Tuning a nanobody against a ribosomal subunit interface protein

The surface this nanobody covers is mostly helical: a long stretch of one helix, part of a second, and a little of the strand near the N-terminus, with charged and hydrophobic side chains mixed across it. It belongs to a ribosomal subunit interface protein from Sinobacterium.

Target sequence: MQKQLQLVFNHVESSDGLKELAATLLEKIESLNSDITSCHIVFAAEPNHQFSVTIEMQAMHNAFESTATDADAYSALRQAFKKLNRILQDHSGKLRASRYDSEQPVVEEPYDTDQEEAVA

Starting nanobody: QVQLQESGGGLVQPGGSLRLSCAASGRTSSTDAMSWFRQAPGKEREFVATAVGGSGRTFYADSVQGRFTVSRDNAKNTVYLQMNSLKPEDTAVYYCAIKVLDPNFDYERYWGQGTQVTVSS

The two are predicted to dock like this:
């Protein structure tokens, strides 16, 4: 069954390149997080040659949202997905913490974002 | 590094079919996107189709929707493009590409050298 990915372009020329990147970033997030059921992405033009990207995602029985703005729509899309991944990972950490009475190993390795903390 | 090798191009009649293959070697992942692009003489390179790894998600340019099918064999790290109902306007050099994502959601894209598809009576 194909997971839903919906893209909306508001005053932004649609681009197969942006669609390809969105699908690729969604696959990466799906490999890192469980229970993702839908993804809705809005590209919008902003003043001064800026683009905003808003992602609404259904995951882990919850709704999550991120937004990013950049002069480059591809960069804004990547930034929005990076934020969303952080939000999803933080939520997963809270779920594991609230279920610590169930034995789930290996949630304390901060391997995605903690390179700078390896020194501290 | 990632290297891509396309094969399967050739000359076909309008209405005919071809199947392209592209094998990736080097540092790749089953979550990487493998895509087909094409470039006709005097035109910019355009997107054709993508197969994103693990989930089997695919999407297509409007111009090929319903005629082309992209698929992927993750064990062989190979993407295929089945091209049916070919038209003269499909004549182009077809390029395979892969996006390799790092943990920071940055990516590098690698390209193959291309394979010629010619649709002509």
């Amino acid at each position: 069954m194909q997971k839903q990915l919906q893209l909306v372009f508001n005053h932004v020329e649609s681009s197969d390149g942006l669609k390809e990147l969105a699908a690729t970033l969604l696959e990466k997030i799906e490999s890192l997080n469980s229970d993702i059921t839908s993804c809705h992405i809005v590209f919008a033009a902003e003043p001064n040659h800026q683009f905003s990207v808003t992602i609404e995602m259904q995951a882990m029985h919850n709704a999550f949202e991120s937004t990013a703005t950049d002069a480059d729509a591809y960069s804004a899309l990547r930034q929005a997905f990076k934020k969303l991944n952080r939000i999803l990972q933080d939520h997963s950490g809270k779920l594991r913490a609230s279920r610590y009475d169930s034995e789930q190993p290996v949630v304390e390795e901060p391997y995605d974002t903690d390179q700078e903390e390896a020194v501290a | 590094q990632v290297q891509l090798q396309e094969s399967g191009g050739g000359l076909v009649q309008p209405g005919g079919s071809l199947r392209l293959s592209c094998a990736a070697s080097g540092r790749t992942s089953s979550t990487d996107a493998m895509s087909w692009f094409r470039q006709a003489p005097g035109k910019e390179r355009e997107f054709v189709a993508t197969a994103v790894g693990g989930s089997g998600r695919t999407f297509y340019a409007d111009s090929v929707q319903g005629r082309f099918t992209v698929s992927r064999d993750n064990a062989k790290n190979t993407v295929y493009l089945q091209m049916n109902s070919l038209k003269p306007e499909d004549t182009a050099v077809y390029y395979c590409a892969i996006k390799v994502l790092d943990p920071n959601f940055d990516y590098e894209r690698y390209w193959g050298q291309g394979t010629q598809v010619t649709v002509s009576s």

All structures and binding effects here come from computation, not measurement. Each round makes one or more swaps in the parent, the best design so far. Swaps are always in the binder, whose recognition loops are CDR1, CDR2 and CDR3.

1. Predicted affinity after p.Gly54Met + p.Leu101Val is greatly improved, and this variant becomes the parent. In CDR3, Leu101 rests against target Thr24 and Lys28; the shorter valine meets Leu25 and Lys28 and adds a backbone hydrogen bond to Lys28. In CDR2, Met54 keeps glycine's backbone hydrogen bond to target Glu27. Valine may let its loop sit closer to the helix, but the swaps come together, so neither can take the credit.

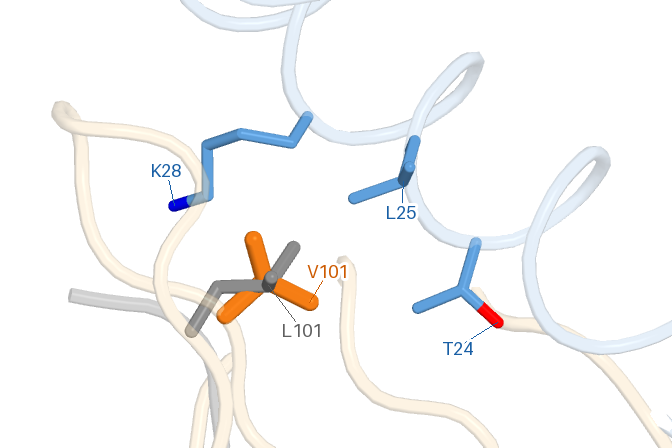
The p.Leu101Val swap, with the old side chain in gray, the new one in orange, and target Thr24, Leu25 and Lys28 in blue. Here and below, any dashes link polar atoms that lie close in one sampled model; the discussion ignores those that don't recur across predictions.

2. Under p.Ser55Gln + p.Phe59Tyr, interaction with the target is expected to be essentially unaffected, so the parent stays. In CDR2, Ser55 hydrogen-bonds to target Glu27 through backbone and side chain, whereas glutamine only grazes Met1 and Glu27. Tyr59 keeps phenylalanine's contact with target Ala23 but loses Lys19. Binder Met54 also loses its bond to Glu27, while binder Val52 gains target Thr24. The contacts do not explain why these losses cost so little.

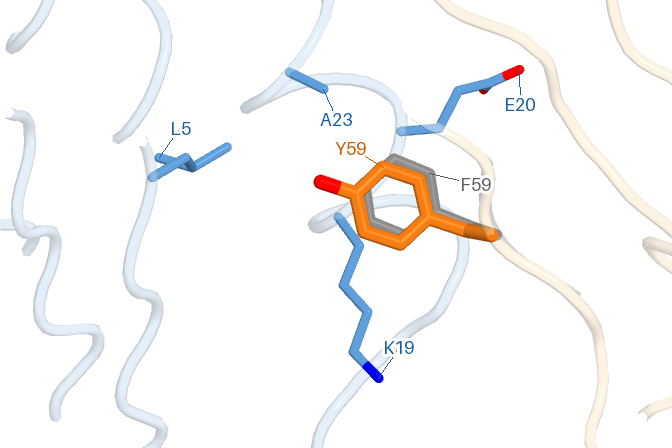
The p.Phe59Tyr swap beside target Leu5, Lys19, Glu20 and Ala23.

3. In the model, p.Val101Asp seems to diminish affinity sharply, and it is dropped. Val101 lies against target Leu25 and Lys28, with its backbone bonded to the latter; the aspartate variant cannot be placed reliably on the target. A nearby lysine might look inviting for an acid, but this site probably needs a nonpolar group, since burying a carboxylate against leucine means stripping away its water.

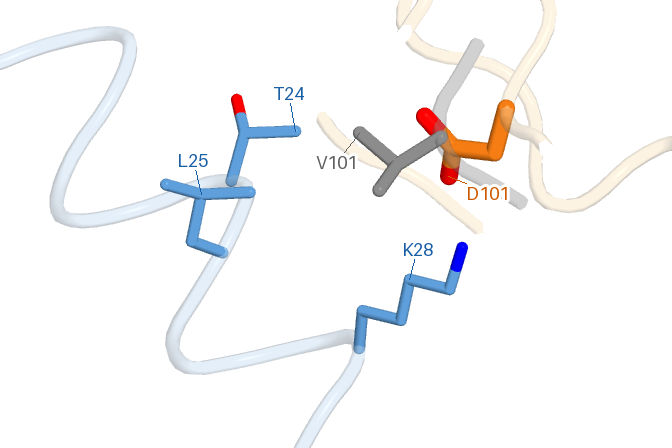
The p.Val101Asp swap with target Thr24, Leu25 and Lys28.

4. Computed affinity after p.Phe105Pro + p.Tyr107Met is greatly reduced, and the parent stands. In CDR3, Phe105 nestles between the helices, among target Leu25, Lys28, Ile29, Leu32, Phe81, Lys82 and Asn85, while Tyr107 leans on target Leu21 and Arg78. The variant has no dependable binding pose. Proline removes the aromatic ring and constrains the backbone, a plausible cause, though methionine's share cannot be separated.

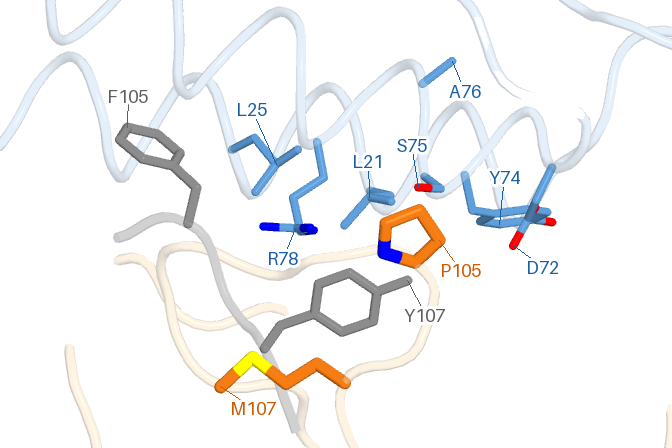
The p.Phe105Pro + p.Tyr107Met variant laid onto the parent's pose, with target residues including Leu21, Leu25, Tyr74 and Arg78.

5. Under p.Ala33Leu, binding is predicted to be strongly disfavoured, and the swap is discarded. Ala33 in CDR1 touches target Thr24. Leucine reaches both Thr24 and Glu20, but binder Thr31 loses contact with target Glu27. The likely reading is that there is room for a methyl group here, and the bulkier leucine pushes the loop out of place.

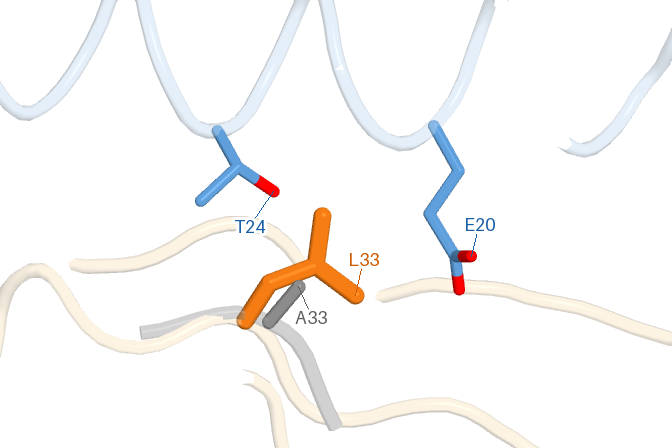
The p.Ala33Leu swap facing target Glu20 and Thr24.

6. The pair p.Lys99Leu + p.Tyr107Asp seems to enhance modelled affinity, and both CDR3 swaps are carried forward. Lys99 forms a salt bridge with target Glu20 and touches Leu21; leucine gives up the bridge and fits against Glu20, Leu21 and Thr24. Asp107 keeps tyrosine's contact with target Leu21 and turns simple packing against Arg78 into a salt bridge, which binder Asp106 relinquishes. Better nonpolar packing, a better-placed charge, or both could account for the gain.

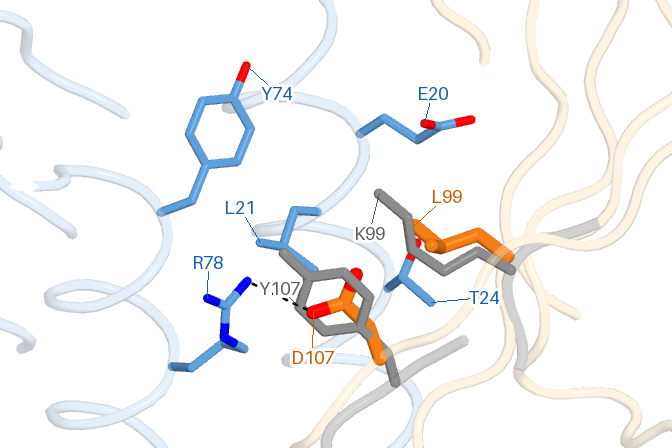
The p.Lys99Leu + p.Tyr107Asp swaps among target Glu20, Leu21, Thr24, Tyr74 and Arg78.

7. Predicted affinity after p.Asp107Glu + p.Arg109Tyr is reduced, so neither is kept. Glu107 preserves aspartate's contact with target Leu21 and its salt bridge to Arg78, adding some packing on that arginine. Further along CDR3, Arg109's salt bridge with target Glu20 becomes a hydrogen bond from neutral tyrosine. Losing that charge pair is the more obvious suspect, although the longer acid at 107 could also contribute.

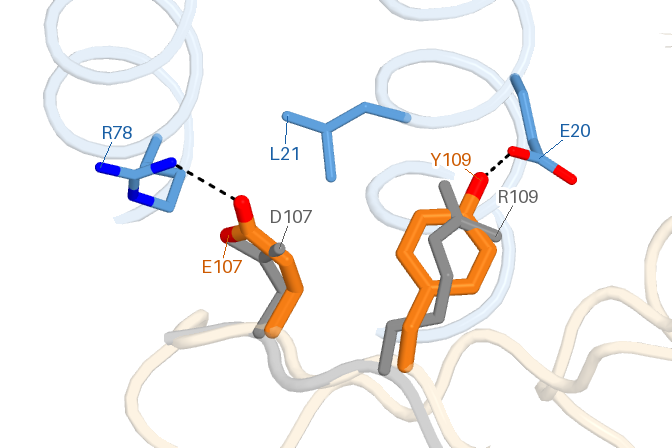
The p.Asp107Glu + p.Arg109Tyr swaps with target Glu20, Leu21 and Arg78.

8. With p.Phe59Leu + p.Val101Ile, the interaction is expected to stay about the same, and the parent remains. Phe59 covers target Lys19, Glu20 and Ala23, while leucine shifts to Asp16, Lys19 and Glu20. Ile101 retains valine's packing against target Thr24, Leu25 and Lys28, without the backbone hydrogen bond. Binder Asp106 also regains its bridge to target Arg78. Both sites appear to accept a similar hydrophobic residue, unless opposing effects cancel.

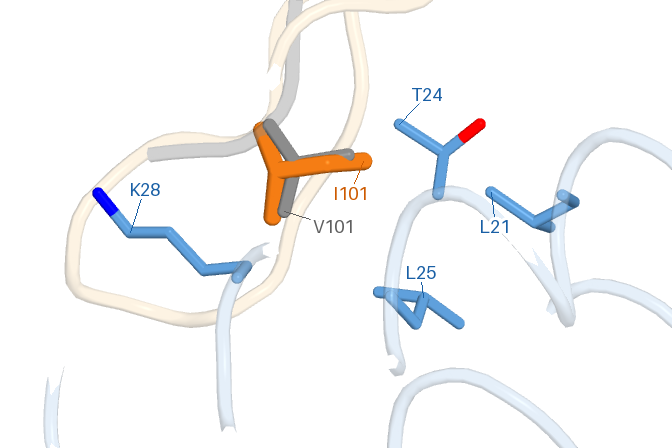
The p.Val101Ile swap against target Leu21, Thr24, Leu25 and Lys28.

9. The combination p.Ser55Asp + p.Arg57His seems to diminish computed affinity severely, and it is set aside. In the parent's CDR2, Ser55 hydrogen-bonds to target Glu27, and Arg57 pairs with that acid while touching Leu5. The variant adopts a different pose: Asp55 has no lasting contact, and His57 lies by target Gly17 and Leu21, hydrogen-bonded to Glu20. Adding negative charge and removing positive charge beside Glu27 probably makes the original arrangement unfavourable.

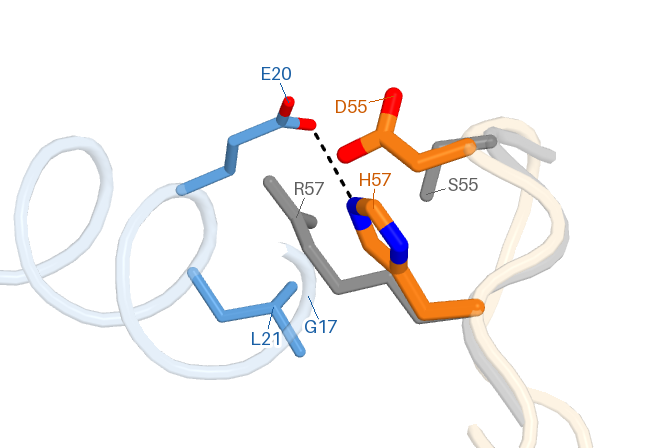
The p.Ser55Asp + p.Arg57His swaps, with the parent laid onto the new pose beside target Gly17, Glu20 and Leu21.

10. Modelled affinity after p.Thr31Tyr + p.Asp106Asn is essentially unchanged, and the parent is retained. Thr31 in CDR1 touches target Glu27 and Lys28; tyrosine keeps Glu27 and trades Lys28 for the target's Ser31. Binder residue 106 only brushes target Arg78 as either aspartate or asparagine. With binder Asp107 supplying the salt bridge, the charge at 106 appears dispensable.

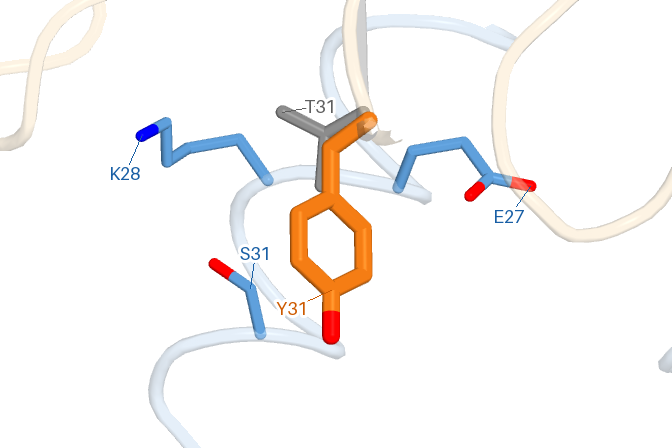
The p.Thr31Tyr swap near target Glu27, Lys28 and Ser31.

11. Under p.Val100Arg, interaction with the target is predicted to be favoured, giving a new parent. Neither valine nor arginine makes a persistent target contact from this CDR3 position. Elsewhere, binder Val52 gains target Glu27 and binder Arg57 gains a salt bridge to target Glu30, while binder Ala33 and Thr50 lose, respectively, packing and a hydrogen bond with target Glu20. An indirect effect on loop shape or overall charge is possible, but the contacts do not settle it.

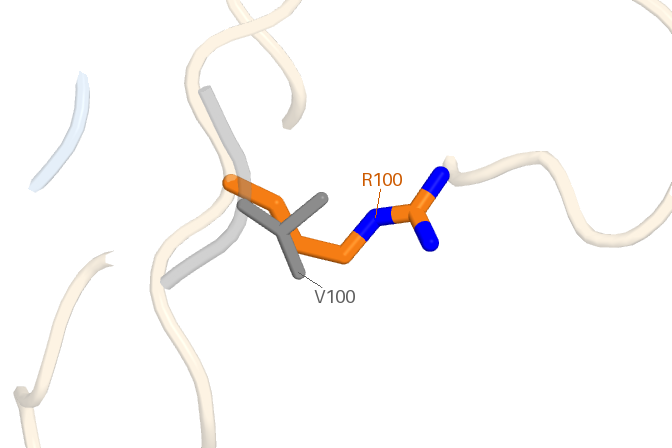
The p.Val100Arg swap, with no target residue near enough to draw.

12. The swap p.Pro103Gln seems to leave predicted affinity intact, and it is not adopted. Pro103 in CDR3 skims target Lys28 and Leu32, and glutamine skims only Leu32. Binder Phe47, in the framework, picks up target Glu20. Position 103 sits at the fringe of the interface, where proline's rigidity is apparently not essential.

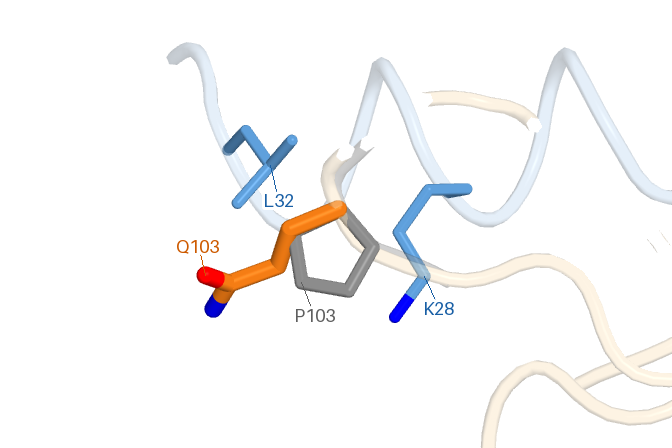
The p.Pro103Gln swap next to target Lys28 and Leu32.

13. Computed affinity after p.Met54Lys is about the same, so methionine stays. Either residue hydrogen-bonds to target Glu27 through its backbone, as the original glycine does. Lysine forms no salt bridge despite the nearby acid, which suggests that the main chain does the work at this position.

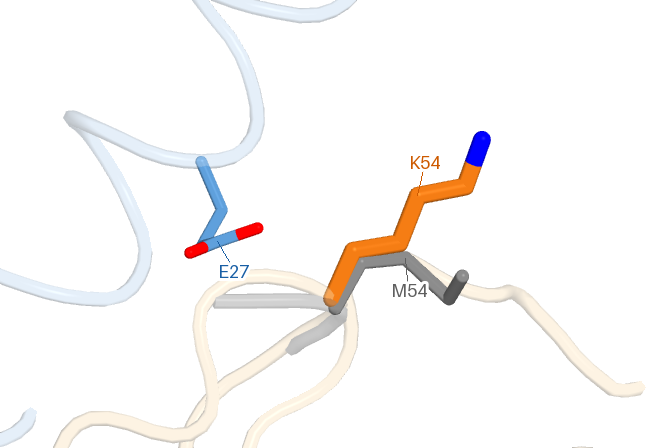
The p.Met54Lys swap alongside target Glu27.

14. Under p.Phe59Ile + p.Phe105Val, binding is expected to be heavily disfavoured, and the parent holds. Ile59 keeps target Lys19 but loses Ala23. Val105 sustains none of phenylalanine's contacts between the helices, and binder Val101 stops packing against target Lys28. Valine is probably too short to fill the pocket. This agrees with round 4, although neither round changes Phe105 alone.

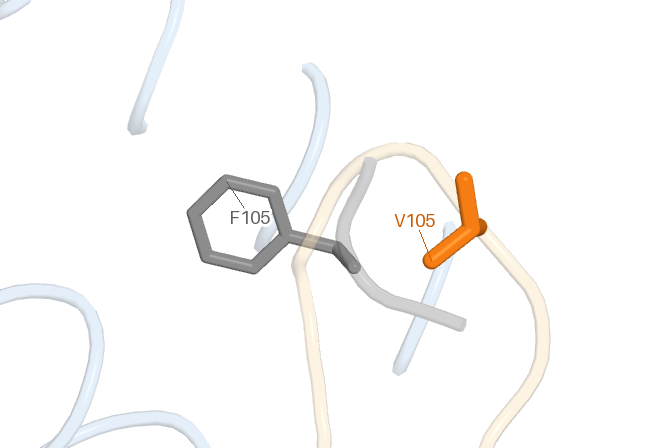
The p.Phe105Val swap, with the parent laid onto the new pose and no target residue close enough to show.

15. In the model, p.Val52Gln + p.Asn104Glu seems to diminish affinity, and both swaps are left behind. Val52 in CDR2 sits against target Ala23, Thr24 and Glu27; glutamine keeps Ala23 and hydrogen-bonds to Thr24. In CDR3, Glu104 turns asparagine's glancing contact with target Lys82 into a salt bridge. However, binder Arg57 loses its bridges to target Glu27 and Glu30, and binder Phe59 loses target Lys19. The new polar contacts apparently fail to repay the disruption of existing ones.

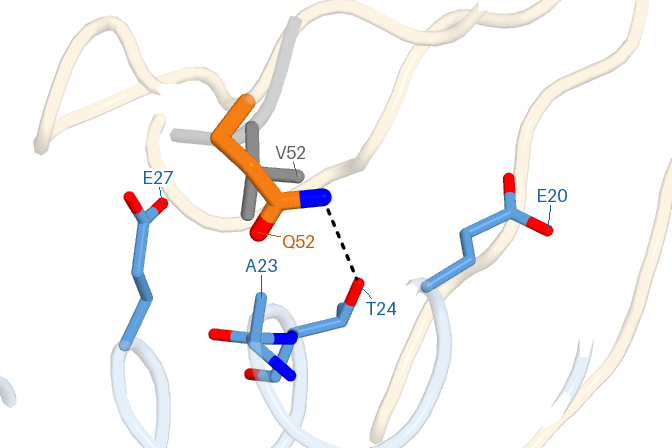
The p.Val52Gln swap with target Glu20, Ala23, Thr24 and Glu27.

The best design overall is the parent from round 11, carrying p.Gly54Met + p.Lys99Leu + p.Val100Arg + p.Leu101Val + p.Tyr107Asp. It is predicted to bind far better than the starting nanobody, and its interface is modelled with confidence.

Final nanobody: QVQLQESGGGLVQPGGSLRLSCAASGRTSSTDAMSWFRQAPGKEREFVATAVGMSGRTFYADSVQGRFTVSRDNAKNTVYLQMNSLKPEDTAVYYCAILRVDPNFDDERYWGQGTQVTVSS

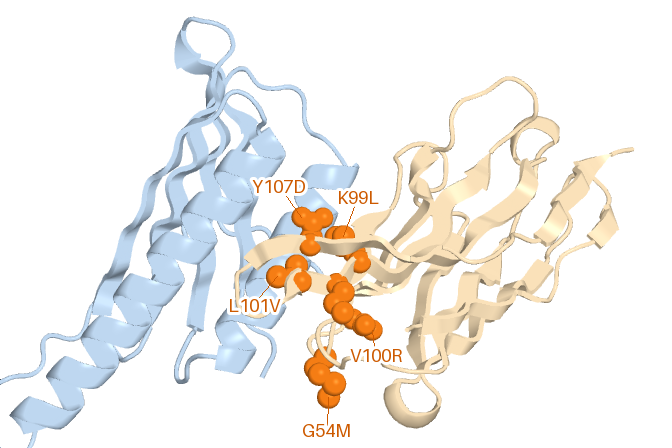
The whole final complex, with the target in pale blue, the binder in pale orange, and side chains that differ from the start as orange spheres.

So what does this target want? The predictions favour a hydrophobic centre supplied by the binder's CDR3: phenylalanine at 105 between the helices, valine or isoleucine at 101 against target Leu25, and leucine at 99 over target Leu21. Around it they favour complementary polar groups, with binder Asp107 facing target Arg78, binder Arg109 facing target Glu20, binder Ser55 bonded to target Glu27, and binder Arg57 reaching target Glu27 and Glu30. Compact Ala33 and Val52 on the binder suit the helix around target Thr24, and arginine at 100 helps for reasons that remain unclear.

Binder positions 31, 54, 103 and 106 look more forgiving, and 59 appears to accept tyrosine or leucine. The predictions argue against bulk at 33 and an acid at 101 and, less directly because those swaps come in pairs, against removing the ring at 105, making CDR2 more acidic, or giving up the salt bridges of Arg57 and Arg109.